Nanobody variants against a Tr-type G domain

The target was a Tr-type G domain-containing protein from Bacteria candidate phyla, possibly just one domain of the full protein. The binding site combined loop residues with the faces of neighbouring helices. All structures and effects on binding described here were computed, and none was measured in a laboratory.

Target sequence: MPAKKIVLIIDASVGLTRDDLDMLHSLEEHQKNIIVVANKVDKIKPAKYQEQLKAIKELIGVHQIIPFSAKDKIGDVELLKEIL

Starting nanobody: EVQLVESGGGLVKPGGSLRLSCAASGFTFSDYMMAWFRQAPGKEREFVSAILTDGAPLYARSVKGRFTISRDNAKNSLYLQMNSLRAEDTAVYYCAAGEPGRINVNPDRMLYWGQGTLVTVSS

Computed backbone of the complex, before any changes:
Amino acid sequence: MPAKKIVLIIDASVGLTRDDLDMLHSLEEHQKNIIVVANKVDKIKPAKYQEQLKAIKELIGVHQIIPFSAKDKIGDVELLKEIL
Amino acid sequence: EVQLVESGGGLVKPGGSLRLSCAASGFTFSDYMMAWFRQAPGKEREFVSAILTDGAPLYARSVKGRFTISRDNAKNSLYLQMNSLRAEDTAVYYCAAGEPGRINVNPDRMLYWGQGTLVTVSS
């Protein structure tokens, strides 16, 4: 069976908590295949969206990021493709 | 009054080293994530490095392995050791203090900024 990807969910509108960062580093240390779901992107003002995603990418490195909002139906199809 | 005062900038040849300092006052330094940003002429301010309250460092990919961030909470001071400097490192370097309780390196989320110190890397 191919290895499953592990999903780490963060609140993209405010940034990472220390617990988010610790979990990311623990998963990296154990060589897990990680997808970062940047949730609540609907709460980021459109003019600020790209800069906030850039800031998150600086912290998560090379891992795949999926911008997500259940409210606005952003990212749900892409996420399902990655975890199935 | 909160103050962040950078120093240690100057002219250096490619491959050289500089050490930047930031003296902080007017707030409880040890409670804040501290960060370095830089702004090259004609470019937006960009993240360089941050250091968390427990001393854990974060680096932009472009500087990882060449730059070392540190803090001395007893002296209310933040440092950046810059090695293997390149022409693209030429910029004004800013000290900043981040919002407590979140790790966010968006410059729009920094609470306090210094005035900047110029680093020029040139032959």
């Amino acid at each position: 069976m191919p290895a499953k990807k592990i999903v780490l969910i963060i609140d993209a509108s405010v940034g990472l908590t220390r617990d988010d960062l610790d979990m990311l580093h623990s998963l990296e240390e154990h060589q897990k295949n990680i997808i970062v779901v940047a949730n609540k992107v609907d709460k980021i003002k459109p003019a600020k969206y790209q800069e906030q995603l850039k800031a998150i990418k600086e912290l998560i490195g090379v891992h795949q990021i999926i911008p997500f909002s259940a409210k606005d139906k952003i990212g749900d199809v892409e996420l399902l493709k990655e975890i199935l | 009054e909160v103050q962040l005062v950078e120093s240690g900038g100057g002219l250096v040849k490619p491959g050289g080293s500089l050490r930047l300092s930031c003296a902080a006052s007017g707030f409880t330094f040890s409670d804040y994530m501290m960060a370095w940003f830089r702004q090259a002429p004609g470019k937006e301010r960009e993240f360089v490095s941050a250091i968390l309250t427990d001393g854990a460092p974060l680096y932009a990919r472009s500087v990882k392995g060449r730059f070392t961030i540190s803090r001395d909470n007893a002296k209310n001071s933040l440092y950046l050791q810059m090695n293997s400097l390149r022409a693209e490192d030429t910029a004004v370097y800013y000290c900043a203090a981040g919002e407590p309780g979140r790790i966010n390196v968006n410059p729009d989320r920094m609470l306090y900024w210094g005035q900047g110190t110029l680093v020029t890397v040139s032959s």

Residues were numbered sequentially along each chain, without an antibody numbering scheme. On the target, a loop ran from Ser13 to Thr17, followed by helical Arg18 and Leu21, while another helical stretch spanned Lys48 to Leu59. The nanobody met these mainly through CDR3, from Arg102 to Arg109. Its CDR2 residues Leu52 and Asp54 engaged target Arg18, and its framework Phe47 rested against target Glu58.

1. Owing to Ile103→Asn in CDR3, the modelled complex weakened greatly compared with the start. The isoleucine had packed against target Leu16, Arg18 and Leu21, with a backbone-to-backbone hydrogen bond to Leu16. The candidate could not be placed reliably, perhaps because a polar amide suited this greasy patch poorly.

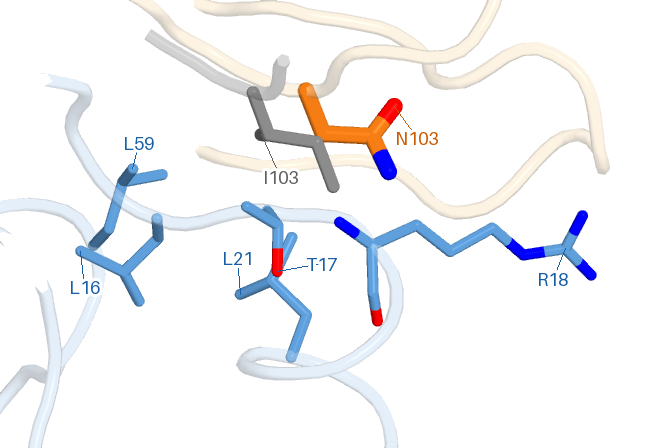
Binder Ile103→Asn, with the old side chain gray, the new one orange, and target residues including Leu16, Arg18 and Leu21 blue. Dashes in these pictures mark polar contacts in a single prediction; a bond that most other predictions lack is treated as absent in the text.

2. Seemingly, the Asn104→Val candidate's predicted affinity was far lower than the starting design's. This CDR3 asparagine had hydrogen-bonded to the backbone of target Val14 and lain against Gly15. Valine's side chain cannot form hydrogen bonds, which may explain why no dependable binding mode emerged.

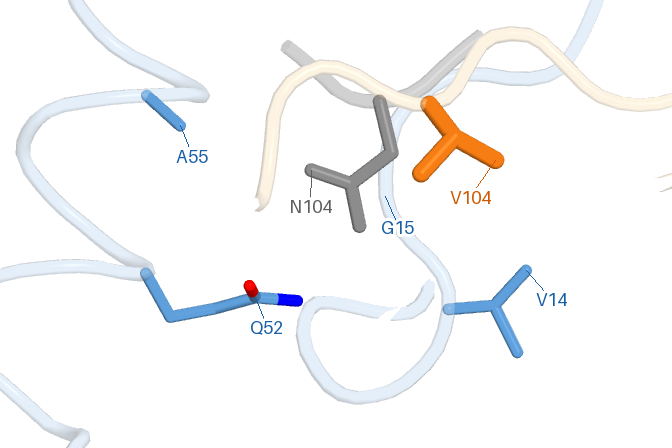
Binder Asn104→Val beside target Val14, Gly15, Gln52 and Ala55.

3. Predicted affinity following Asn106→Ala in CDR3 turned out higher, and this became the best design so far. Asparagine had packed against target Glu51 and hydrogen-bonded to Gln52, whereas alanine only grazed them and Ala55. Elsewhere, binder Leu58 gained contact with target Leu21, binder Glu44 no longer sat near the like-charged target Glu51, and binder Asp108 lost its salt bridge to target Lys48. The smaller side chain may have let the nanobody settle more comfortably.

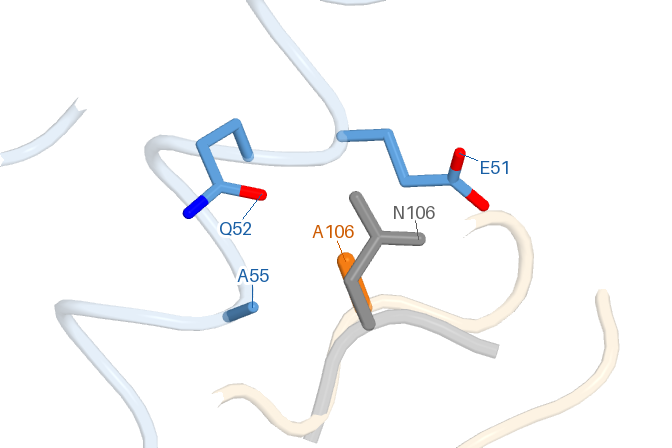
Binder Asn106→Ala beside target Glu51, Gln52 and Ala55.

4. The Arg102→Asn, Asn104→Phe form was predicted to grip far less tightly than the best design so far, and its placement was uncertain. Arg102 had lain against target Val14 and Thr17 and hydrogen-bonded to the Gly15 backbone. Asn104 had by now added a hydrogen bond to target Gln52. Either mutation could have loosened the hold on the target's loop.

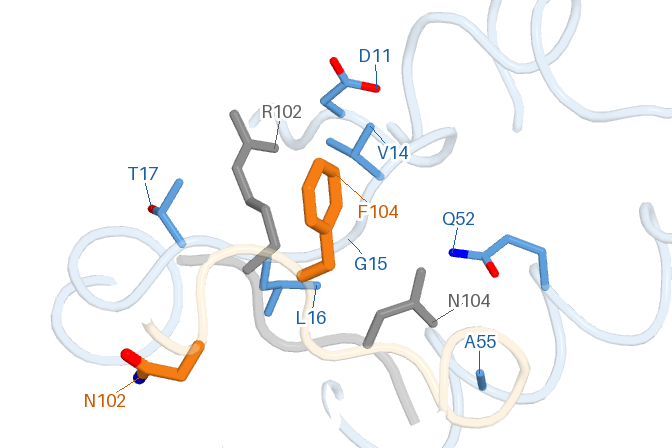
Binder Arg102→Asn and Asn104→Phe, laid onto the earlier design's pose, near target Val14, Gly15, Thr17 and Gln52.

5. With Ile103→Tyr and Arg109→Ala together, the computed complex weakened sharply and had no reliable arrangement. Arg109 had only brushed target Ser13, Val14 and Gln52, while Ile103 had nestled against target Leu16, Arg18 and Leu21. Crowding by the tyrosine ring was a plausible cause, but the mutations were not tested separately.

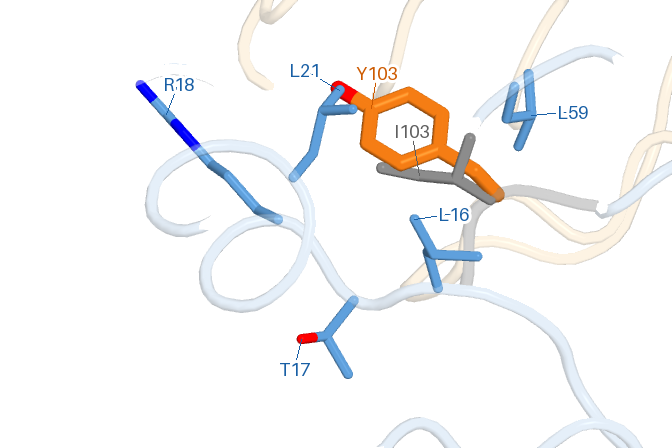
Binder Ile103→Tyr beside target Leu16, Arg18 and Leu21.

6. The Ile103→Asn candidate, now built on the Ala106 design, had a far lower predicted affinity than that parent. Again no trustworthy structure emerged. The gain at position 106 apparently could not make up for losing isoleucine's nonpolar contact with the target's leucines.

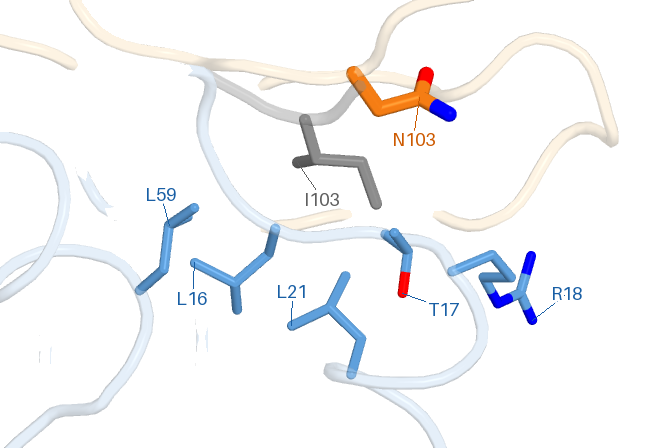
Binder Ile103→Asn, superimposed on the earlier design's pose, near target Leu16, Arg18 and Leu21.

7. Computed affinity following Arg109→Tyr turned out lower, so arginine stayed. In place of arginine's glancing contacts, tyrosine hydrogen-bonded to the backbone of target Ser13 and leaned on Gln52. Binder Ala106 also gained packing against target Glu51, and binder Asp108 recovered its salt bridge with target Lys48. These added contacts did not explain the decline.

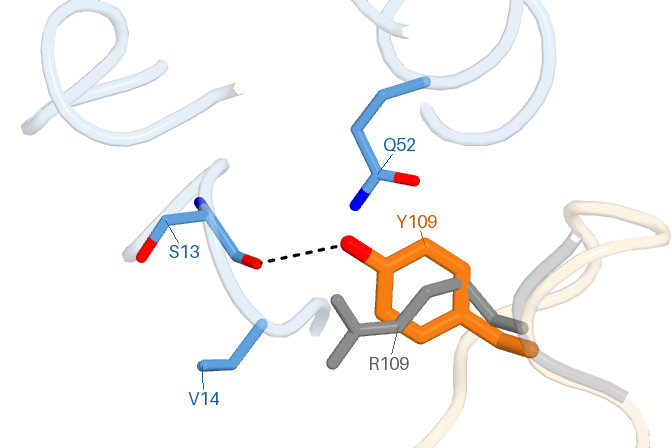
Binder Arg109→Tyr beside target Ser13, Val14 and Gln52.

8. The Asn104→Phe, Ala106→Gly form gripped far less tightly in the prediction, with no convincing fit. Phenylalanine lacked the amide that had bonded to target Val14 and Gln52. Glycine removed a methyl group near target Glu51 and may have made CDR3 floppier. Their separate shares of the loss remained unknown.

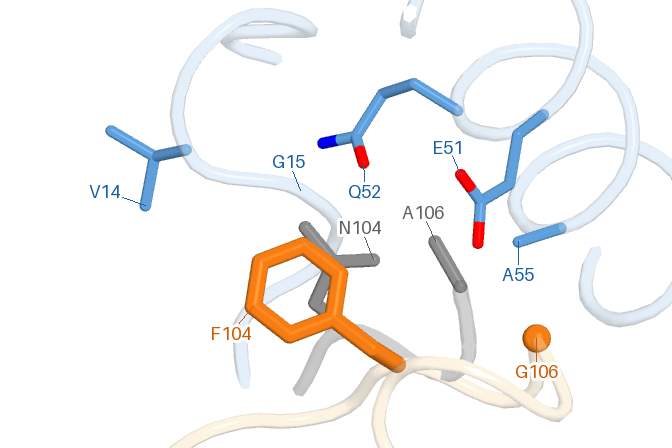
Binder Asn104→Phe and Ala106→Gly near target Val14, Gly15, Glu51 and Gln52.

9. Owing to Ala106→His, the predicted complex weakened greatly, and its geometry became uncertain. Alanine had just skimmed target Glu51, Gln52 and Ala55. Taken with its advantage over asparagine, this suggested that there was little room against the helix for a larger side chain.

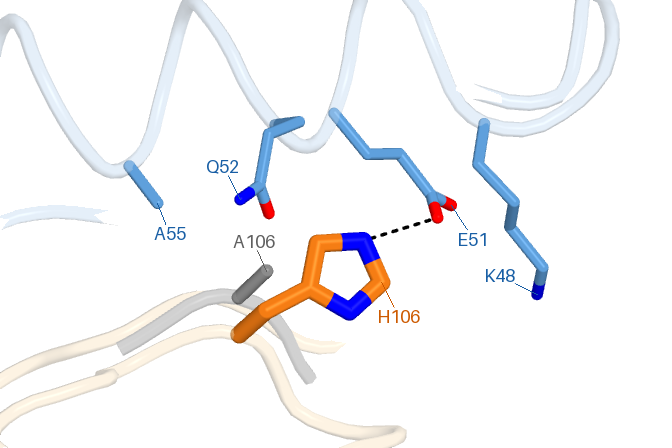
Binder Ala106→His beside target Lys48, Glu51, Gln52 and Ala55.

10. Seemingly, the Asp108→Glu candidate's modelled affinity was far below that of the best design so far. Aspartate had rested against target Lys48, close to the negative charge of target Glu51. A longer acid may have worsened the repulsion or the fit, although there was no reliable structure to check.

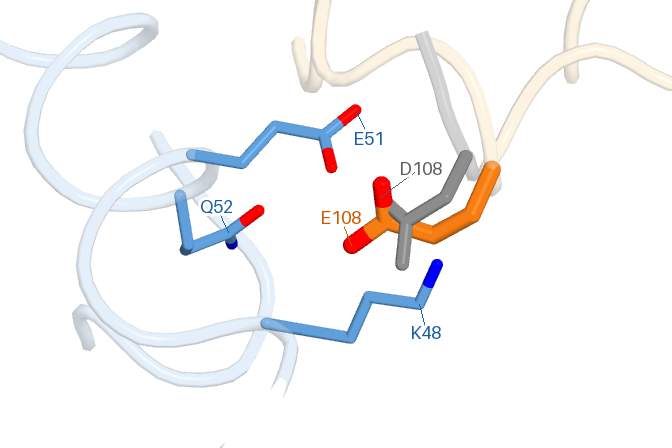
Binder Asp108→Glu beside target Lys48, Glu51 and Gln52.

11. Predicted affinity following Ala56→Leu in CDR2 and Arg102→Tyr in CDR3 turned out higher, and both were carried forward. Alanine had faintly touched target Arg18, and leucine extended that light contact to Leu21 and His25. Tyrosine kept arginine's packing against target Val14 and Thr17 but gave up the hydrogen bond to Gly15. Added nonpolar surface may have helped, though neither mutation could be credited alone.

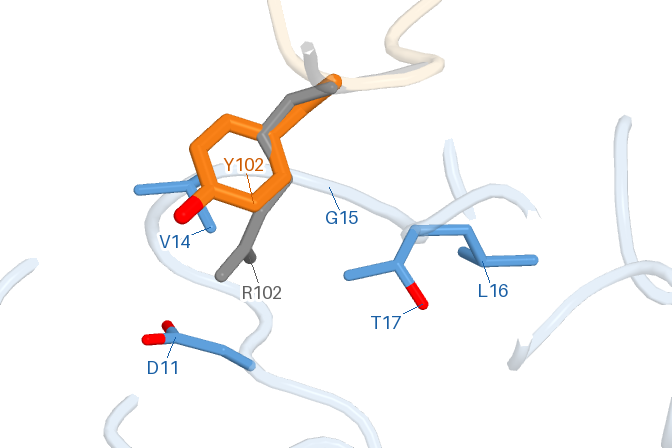
Binder Arg102→Tyr beside target Val14, Gly15 and Thr17.

12. The Asn104→Tyr, Arg109→Glu form was expected to grip far less tightly than this new best design, and it found no dependable position. A bulky ring replaced the amide bonded to target Val14 and Gln52, while the charge was reversed beside target Ser13 and Val14. The result echoed the earlier replacements of Asn104, but glutamate could also have contributed.

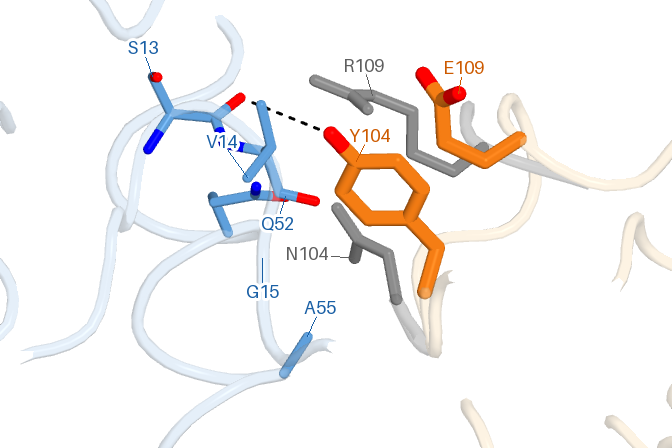
Binder Asn104→Tyr and Arg109→Glu near target Ser13, Val14, Gly15 and Gln52.

13. Owing to Ile103→Asn, this time alongside Leu56 and Tyr102, the modelled complex again weakened severely and lacked a credible arrangement. The same result in three backgrounds pointed to a lasting need for hydrophobic packing against target Leu16 and Leu21.

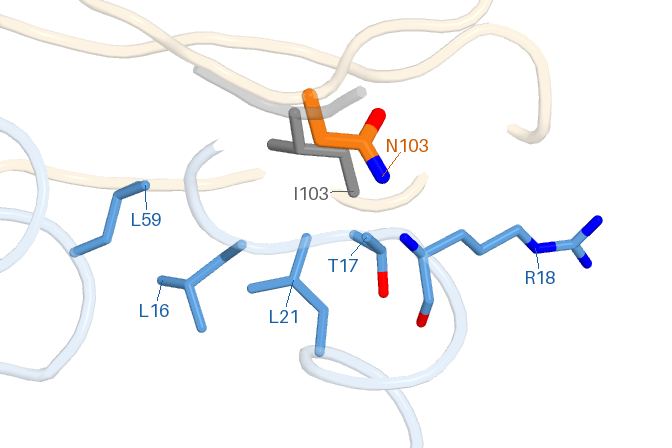
Binder Ile103→Asn near target Leu16, Arg18, Leu21 and Leu59.

14. The Arg109→Leu candidate's computed affinity was lower than that of the best design so far. Arginine had brushed target Ser13 and Val14, whereas leucine just reached Gln52. Binder Ile103 gained contact with target Leu59, but binder Leu58 left target Leu21, and binder Asn104 lost its hydrogen bond to target Gln52. The cost may therefore have come indirectly, through a shift in the interface.

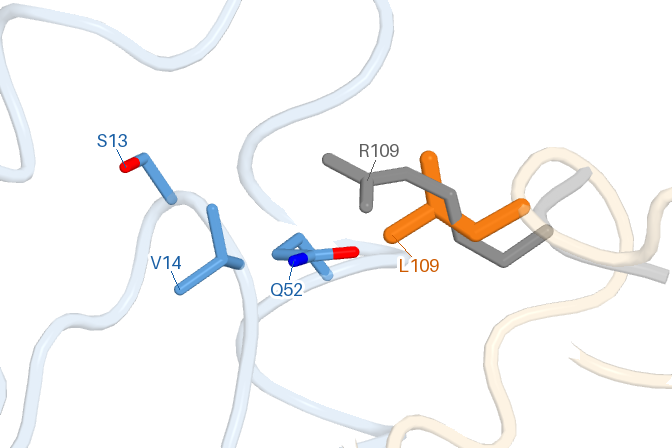
Binder Arg109→Leu beside target Ser13, Val14 and Gln52.

15. Modelled affinity following Val105→His and Asp108→Arg turned out far lower, leaving the binding mode unresolved. Valine had sat against target Ala55 and Leu59, a nonpolar surface probably ill suited to histidine. Arginine put a long, positive side chain where aspartate had met target Lys48. Either could have been responsible.

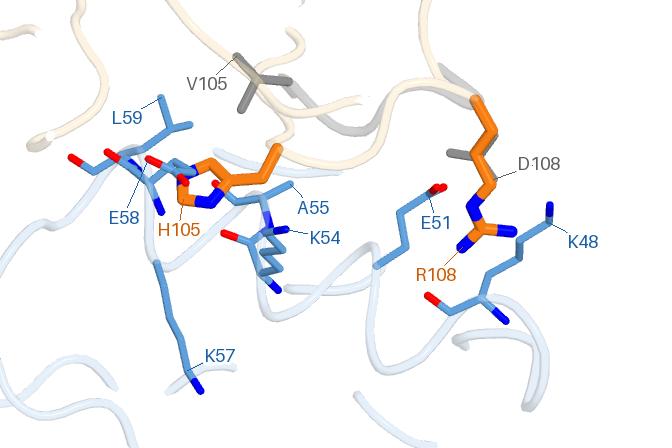
Binder Val105→His and Asp108→Arg, laid onto the earlier design's pose, near target Lys48, Glu51, Ala55 and Leu59.

16. The Asp108→Ser form was predicted to grip the target more tightly, and the mutation was kept. Serine preserved the contact with target Lys48 and hydrogen-bonded to target Glu51 through both its backbone and its side chain. A small, neutral hydroxyl apparently turned a repelling neighbour into a partner.

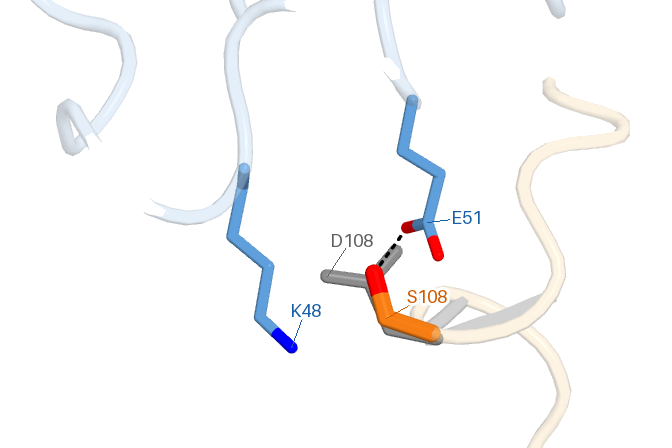
Binder Asp108→Ser beside target Lys48 and Glu51.

The best design overall was candidate 16, which carried Ala56→Leu, Arg102→Tyr, Asn106→Ala and Asp108→Ser. Its predicted binding ranked far above the start's, and its interface was modelled with confidence.

Final nanobody: EVQLVESGGGLVKPGGSLRLSCAASGFTFSDYMMAWFRQAPGKEREFVSAILTDGLPLYARSVKGRFTISRDNAKNSLYLQMNSLRAEDTAVYYCAAGEPGYINVAPSRMLYWGQGTLVTVSS

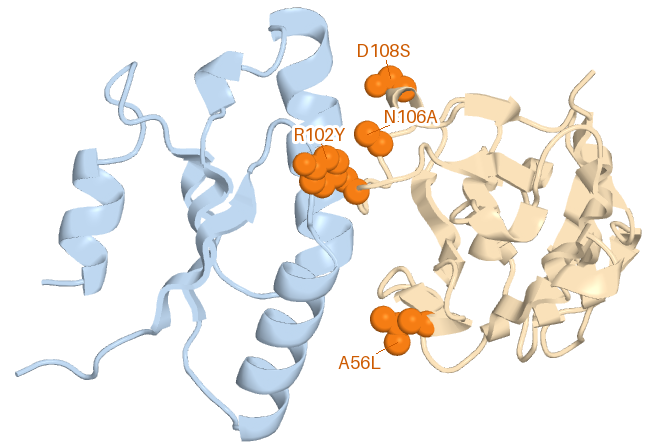
The whole final complex, with the target pale blue, the binder pale orange, and the side chains that differ from the start as orange spheres.

So what did this target want from a binder? Above all, the predictions favored a CDR3 core with hydrophobic Ile103 against target Leu16, Arg18 and Leu21, and the compact amide of Asn104 bonded to the target's Val14 backbone and Gln52. Beside them, binder Val105 covered target Ala55 and Leu59, and binder Tyr102 covered target Val14 and Thr17, though neither position was varied alone and Tyr102 was favored only together with Leu56.

Facing target Glu51, the predictions favored small, uncharged side chains: alanine at 106 and serine at 108. At 109 they preferred arginine, which hydrogen-bonded to the target's Ser13 backbone in the final model. Supporting contacts included binder Leu52 and the Asp54 salt bridge at target Arg18, binder Leu58 at target Leu21, and binder Phe47 at target Glu58, all at positions never mutated.

The predictions argued against a polar amide at 103, loss of the amide at 104, bulk at 106, a longer acid at 108, and tyrosine or leucine at 109, even where a mutation added contacts.